# Editing a minibinder against an Enterococcus PTS EIIB protein

Target, an Enterococcus PTS EIIB type-3 domain-containing protein: MKKVLWIYSLNVADGGGPIGYAVNTVGILTKERQAKLQGELGPAISLQFISYDITSKAVPAADLIIFNDRDAIYLSEAVKKNGLAISYRDLLIGNEEKIIQMIKAFFELPKN

Starting binder, a 75-residue helical miniprotein: GIEFFDDEFYEFFGYDPKEMEKNPIIFDQFLELIEELEKIDEEEIEKSDLSEDSKRFLKRAVRMLRRYRREQRQQ

A model of the two together, with the target as the first chain:
Amino acid sequence: MKKVLWIYSLNVADGGGPIGYAVNTVGILTKERQAKLQGELGPAISLQFISYDITSKAVPAADLIIFNDRDAIYLSEAVKKNGLAISYRDLLIGNEEKIIQMIKAFFELPKN
Amino acid sequence: GIEFFDDEFYEFFGYDPKEMEKNPIIFDQFLELIEELEKIDEEEIEKSDLSEDSKRFLKRAVRMLRRYRREQRQQ
């Protein structure tokens, strides 16, 4: 089973509660859409959505780290080195099939 | 110049102005969202796989932004 972590939002640890859900694709990347994405990747790929603390030096442990292309300037090269930048525009307009195929292609899984 | 939006626009996207003042990166991310919204037309939204509620939400966001841009050009 492959582990995918999607940095869907950014935070600074001393800023209080989860700020990322309000920033990235506000109201569009709902819990329902997250569950749909997780279901379409099936049991072969474990997809988790995380808020990343940009003051952290830690690199999240995963087989693939996904981040929005507009967030790249806030992320260290260590996080981006083996990551996959996705189009922020694709998130906004709901182009989920393209995103899923990019993830499957990274792991060389069959296209649907 | 510095772009300011009214409270209705921020609240529509679920942003709290007090949190944005406390953490300026939230404001920068909001501006990035605005930049992407300017590239999206309503036909693309209608053709998307978004729910009807999400389509209405995004169309309203695009229309609000177009209103601000028109008003800025007229001043």
């Amino acid at each position: 089973m492959k582990k995918v972590l999607w940095i869907y939002s950014l935070n600074v640890a001393d800023g209080g509660g989860p700020i990322g859900y309000a920033v990235n694709t506000v109201g569009i990347l709902t819990k329902e859409r997250q569950a749909k994405l997780q279901g379409e990747l099936g049991p072969a790929i474990s997809l988790q959505f995380i808020s990343y603390d940009i003051t952290s030096k830690a690199v999240p442990a995963a087989d693939l780290i996904i981040f929005n292309d507009r967030d790249a300037i806030y992320l260290s090269e260590a996080v981006k080195k083996n990551g996959l930048a996705i189009s922020y525009r694709d998130l906004l307009i709901g182009n989920e099939e393209k995103i899923i195929q990019m993830i499957k292609a990274f792991f060389e899984l069959p296209k649907n | 110049g510095i772009e300011f939006f009214d409270d209705e626009f921020y609240e529509f996207f679920g942003y709290d102005p007090k949190e944005m003042e406390k953490n300026p990166i939230i404001f920068d991310q909001f501006l990035e969202l605005i930049e992407e919204l300017e590239k999206i037309d309503e036909e693309e939204i209608e053709k998307s796989d978004l729910s009807e509620d999400s389509k209405r939400f995004l169309k309203r966001a695009v229309r609000m932004l177009r209103r601000y841009r028109r008003e800025q050009r007229q001043q």

The target site combines loop residues, including I19, G20, Y21, N24 and T25, with helical ones, including R33, R70, D71, Y74, Y88, L92 and I93. Nothing here was measured: every structure and outcome is a prediction.

Each step was compared with the parent, the best design up to that point. Substitutions always refer to the binder.

## Step 1: F13V, D28M and E32K

The starting binder had no reliable placement on the target, so F13 in helix 1 and D28 and E32 in helix 3 had no assignable partners. Replacing them with valine, methionine and lysine was computed to be unfavorable. The pose remained uncertain, leaving no contacts to explain why.

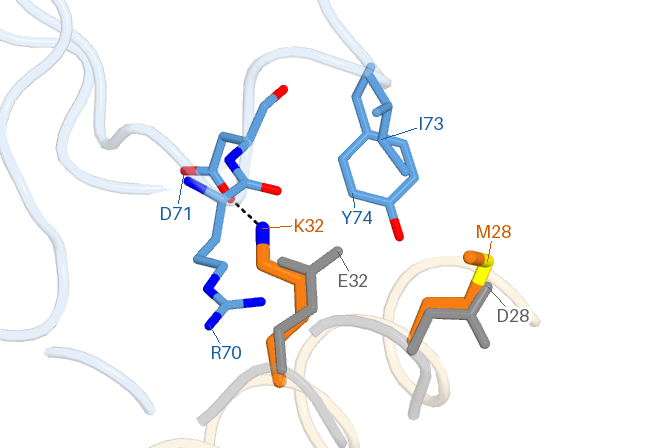
E32K and D28M near target R70, D71 and Y74, with old side chains gray, new ones orange and target residues blue. In every panel, a dashed line is a polar contact in that particular model; the description keeps to bonds found in a majority of the models.

## Step 2: F13I, E35Y and F57I

Phenylalanines in helices 1 and 5 became isoleucines, and a helix 3 glutamate became tyrosine; none had known contacts. The prediction was essentially unchanged. This variant also lacked a dependable pose, and the parent stayed.

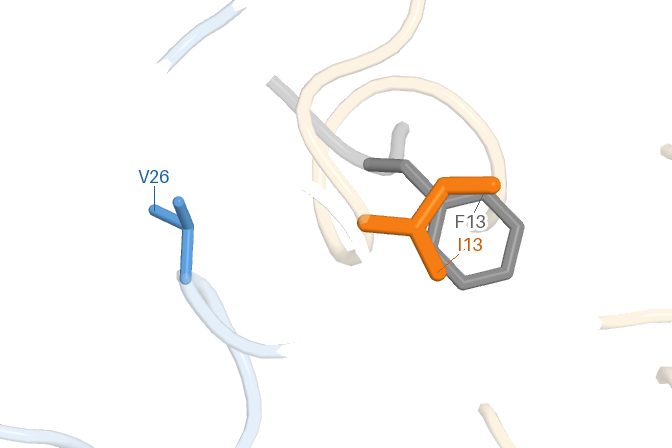
F13I near target V26.

## Step 3: L33Y and I40L

L33 in helix 3 and I40 in the following loop, both still without defined partners, became tyrosine and leucine. The pair came out behind in the prediction, with no trustworthy placement to suggest a cause.

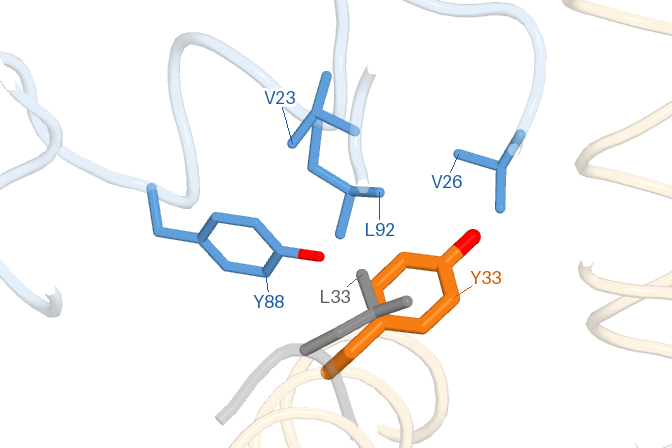
L33Y near target V23, V26, Y88 and L92.

## Step 4: S54E

S54 in helix 5, likewise unplaced, became glutamate. This was computed to be favorable and became the parent. The binder now had a credible pose, in which E54 grazed target T30 and R33. Attraction between the acid and the arginine may have helped, although the contact was faint.

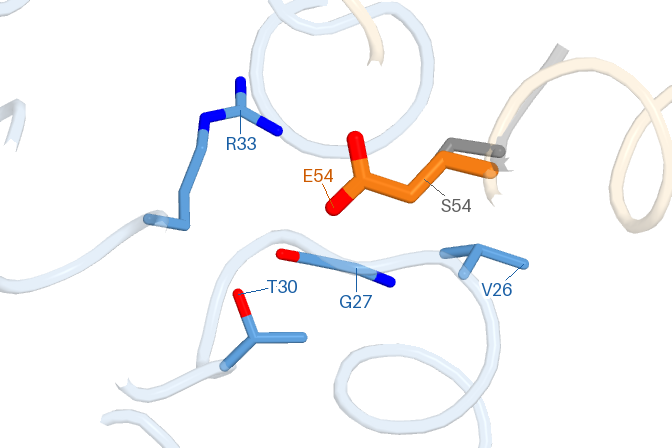
S54E near target T30 and R33.

## Step 5: F13H and D28N

Binder F13 brushed target Y21 and T25, while D28 hydrogen-bonded to target Y74. Histidine and asparagine at these positions came out ahead in the prediction, and both were kept.

H13 hydrogen-bonded to target T25, which a phenylalanine side chain cannot do, and N28 preserved the bond to Y74. Binder Y15, I26 and L33 also settled against target G20, I19 and Y88, respectively. A better overall fit seems likely, but neither substitution was tested alone.

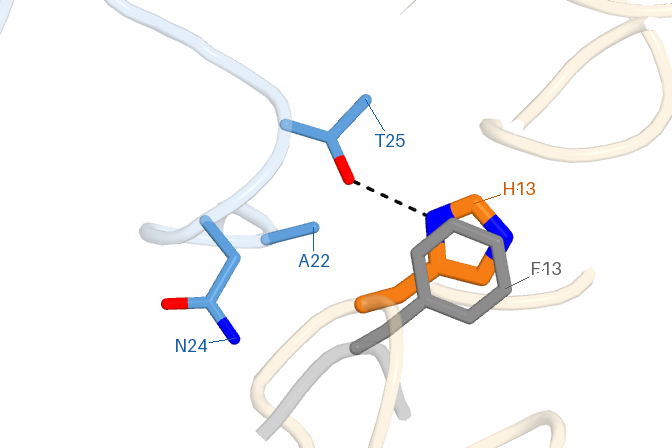
F13H near target A22, N24 and T25.

## Step 6: Q29R and E32A

In helix 3, Q29 hydrogen-bonded to target D71, while E32 lay against target R70, close to D71's like charge. With arginine at 29 and alanine at 32, the design came out far ahead in the prediction and became the parent.

R29 formed a salt bridge with target D71, hydrogen-bonded to the backbone of I19 and G20, and rested against L10, G20 and Y74. Arginine's reach and hydrogen-bond donors suit such a site. A32 still touched R70, without repelling D71. Binder H13 and G14 also paired their backbones with target Y21 and G20, though N28 lost its bond to Y74. Both substitutions plausibly contributed.

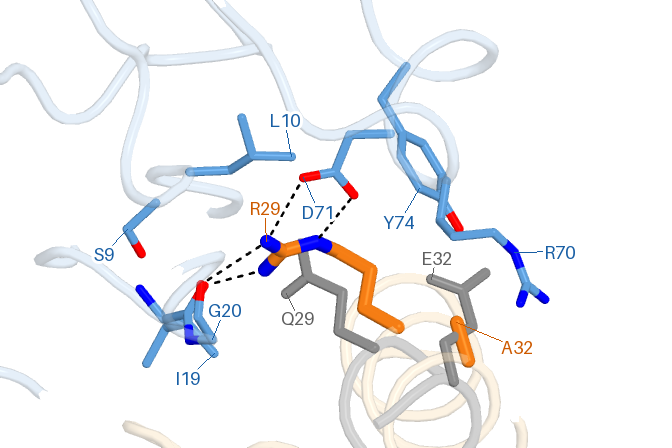
Q29R and E32A near target L10, I19, G20, R70, D71 and Y74.

## Step 7: A32E and L50M

A32, against target R70, reverted to glutamate, and loop residue L50, which contacted target N24, I93 and G94, became methionine. The combination was computed to be strongly unfavorable. E32 again crowded the negative charge of D71, and M50 kept only I93. Either the repulsion or the thinner packing could be responsible.

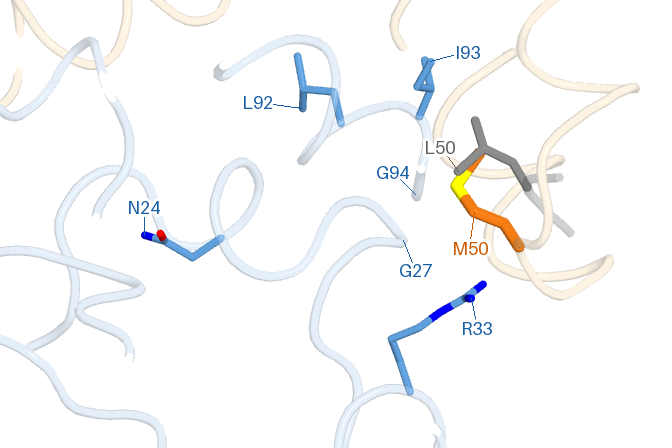
L50M near target N24, I93 and G94.

## Step 8: E11Y and I40F

Binder E11 in helix 1 skimmed target Y21, and I40 lay against target L92 and I93. Making both aromatic left the prediction about level, so neither was kept. Y11 remained peripheral, and F40 extended to target R89 without evident benefit.

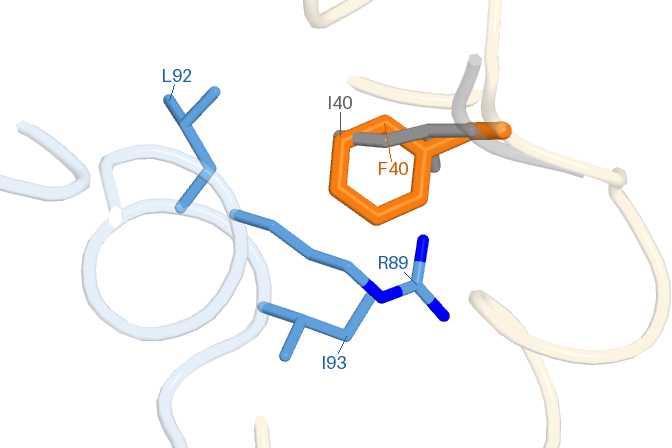
I40F near target R89, L92 and I93.

## Step 9: E11D and E36G

E11, at the edge of target Y21, was shortened to aspartate. E36, which formed a salt bridge with target R70 and leaned on Y88, became glycine. This variant fell far behind in the prediction and no longer had a reliable pose. Glycine removes the side chain and tends to destabilize helices, making E36G the likelier cause, though it was not isolated.

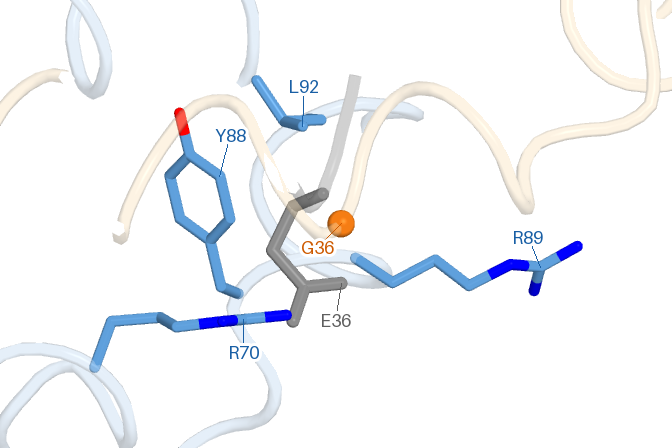
E36G near target R70, Y88, R89 and L92.

## Step 10: I26V, R29N and A32D

All three substitutions fell in helix 3. I26 touched target V12 and I19, R29 linked target D71 to the I19–G20 backbone, and A32 met target R70. The computed effect was very unfavorable.

Binder V26 made no lasting contact, and N29 reached only target Y21. D32 gained a salt bridge with R70, but that apparently could not offset what the shorter side chains at 26 and 29 gave up.

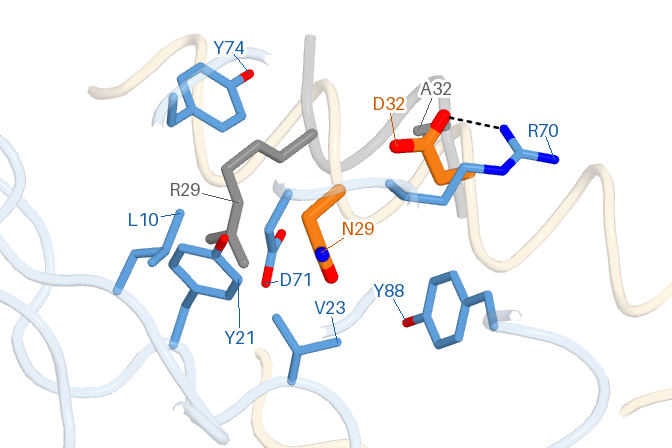
R29N and A32D near target L10, Y21, R70, D71 and Y74.

## Step 11: F12L and E54T

Binder F12 rested on target N24, and E54 by now formed a salt bridge with target R33. Leucine and threonine in their places came out behind in the prediction. L12 only grazed target Y21, and T54 only grazed N24. Losing the ring, the charge pair or both probably explains the setback.

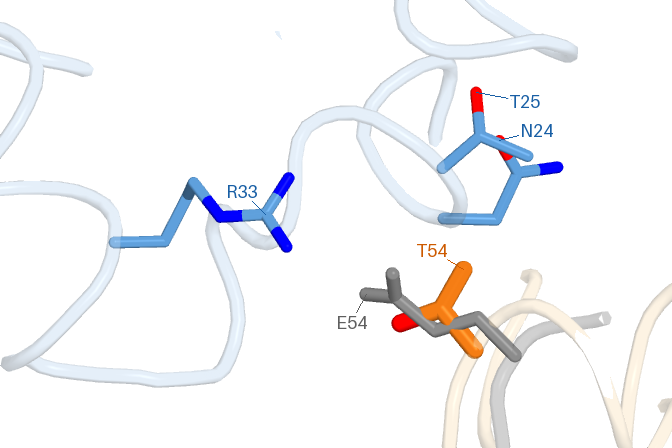
E54T near target N24, T25 and R33.

## Step 12: F12Y

This substitution added a hydroxyl to the ring lying against target N24. It was computed to be roughly neutral and was not kept. Y12 lay against target T25 instead, apparently trading one contact for another.

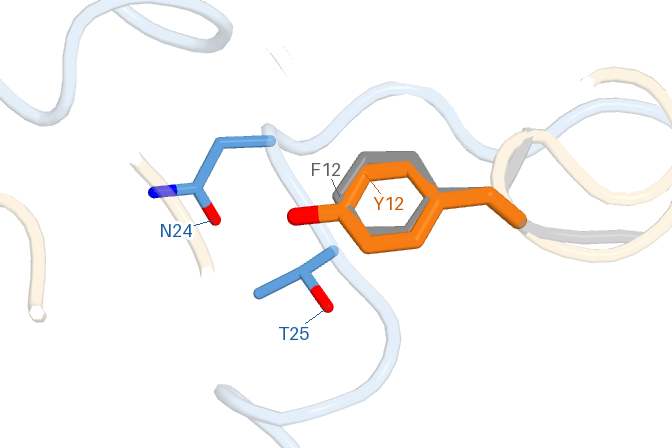
F12Y near target N24 and T25.

## Step 13: I26M, E36D and E54I

Binder I26 contacted target V12 and I19, E36 paired with target R70, and E54 paired with target R33. Methionine, aspartate and isoleucine there put the design far behind in the prediction.

M26 exchanged target V12 for G20. D36 kept the R70 salt bridge but sat near the like charge of target D69, and binder I54 could not pair with R33. The backbone bonds of binder H13 and G14 also disappeared, so several losses may have added up.

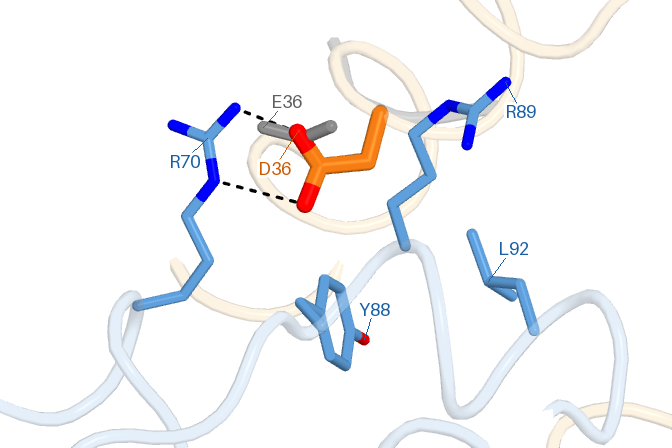
E36D near target R70, Y88, R89 and L92.

## Step 14: F12Y, I34L and D49E

F12, against target N24, again became tyrosine. Neither I34 in helix 3 nor loop residue D49 had a persistent target contact; they became leucine and glutamate. The set was computed to be favorable and was carried forward.

Y12 now hydrogen-bonded to target N24 while touching N24 and T25. E49, longer than aspartate, hydrogen-bonded to the backbone of target E96 and E97, despite E96's nearby negative charge. L34 made no lasting contact. Since F12Y alone was neutral, the gain probably required at least one companion, with D49E offering the more visible explanation.

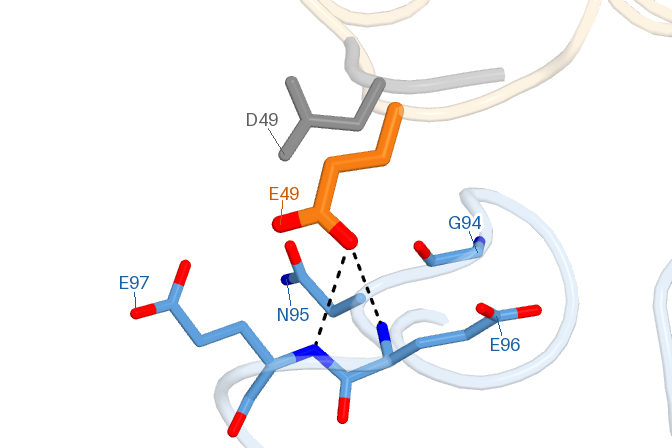
D49E near target G94, N95, E96 and E97.

## Step 15: G14Q, I25L and E49K

Binder G14 shared a backbone hydrogen bond with target G20, I25 lay against target I54 and Y74, and E49 held the target's E96–E97 backbone. With glutamine, leucine and lysine there, the design came out well behind in the prediction.

The pose shifted. Q14 moved against target G27, L25 exchanged target I54 for I19, and K49 had no stable partner. Binder Y12 and H13 lost their hydrogen bonds too. The snug backbone pairing may need glycine at 14, but this variant cannot establish that.

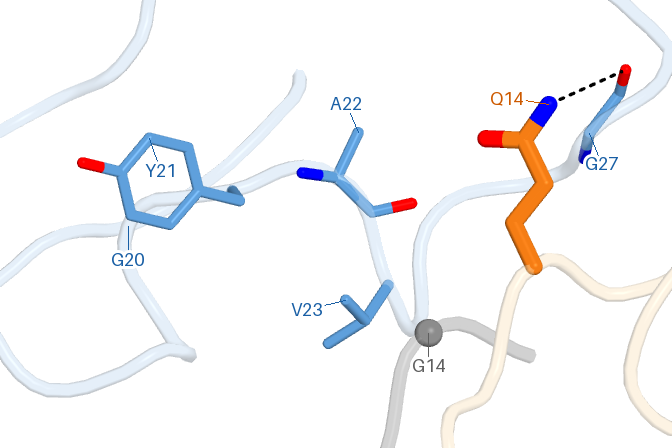
G14Q near target G20, Y21 and G27.

## Step 16: L33Y, K39N and E49K

L33, against target Y88 and L92, became tyrosine. K39, near the like charge of target R70, became asparagine, and E49, bonded to the target backbone, became lysine. Together they were computed to be highly unfavorable.

Y33 kept the same partners and N39 made a backbone hydrogen bond to target R89, but K49 merely brushed target E97. Lysine complements the local acids in charge, yet cannot accept hydrogen bonds from backbone amides as glutamate can. That may have mattered, as may the hydrogen bonds lost at binder positions 12–14.

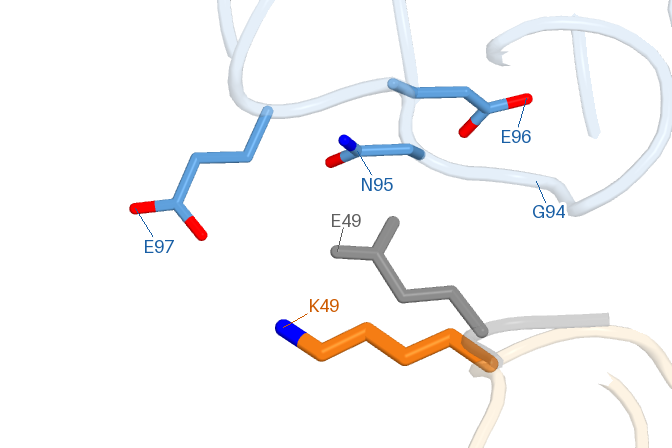
E49K near target G94, N95, E96 and E97.

## Step 17: I25F, E49P and D53E

Binder I25 contacted target I54 and Y74, E49 bonded to the E96–E97 backbone, and D53 in helix 5 had no regular partner. Changing them to phenylalanine, proline and glutamate left the design far behind in the prediction.

F25 additionally reached target L10 and V12, while E53 stayed unengaged. P49 touched target G94 without the hydrogen bonds, and binder Y12 lost target N24 and T25. The extra packing apparently did not compensate.

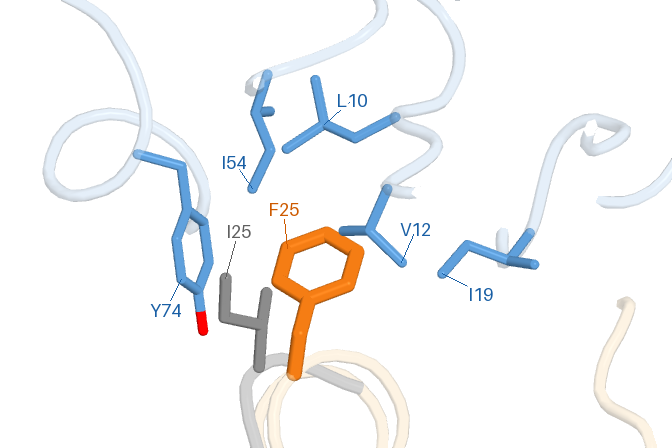
I25F near target L10, V12, I19, I54 and Y74.

## The final design

The best design came from step 14: GIEFFDDEFYEYHGYDPKEMEKNPIIFNRFLALLEELEKIDEEEIEKSELSEDEKRFLKRAVRMLRRYRREQRQQ

It carried F12Y, F13H, D28N, Q29R, E32A, I34L, D49E and S54E, and came out far ahead of the start in the prediction, with a confidently modelled interface.

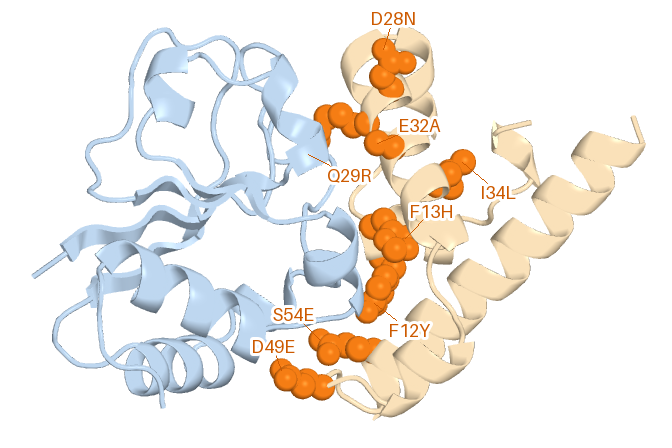
The final complex, with the target pale blue, the binder pale orange and side chains that differ from the start as orange spheres.

## What this target wants

The predictions favor arginine at binder position 29, bridging target D71 and the I19–G20 backbone, with a small neutral residue at 32. They favor glutamates at 36 and 54 for target R70 and R33, and at 49 for the E96–E97 backbone. An aromatic residue at 12 covers target N24, while H13 and G14 pair with the loop's backbone.

Hydrophobic side chains complete the modelled interface: binder I25 and I26 by target Y74 and I19, and L33, I40, I45, L50 and L58 along target Y88, L92 and I93.

The predictions discourage acids at 32, shorter side chains at 29 or 36, and lysine or proline at 49, although each was tested only alongside other substitutions. They also argue against adding bulk at the expense of the hydrogen bonds at binder positions 12–14, some of which vanished in several of the poorest variants.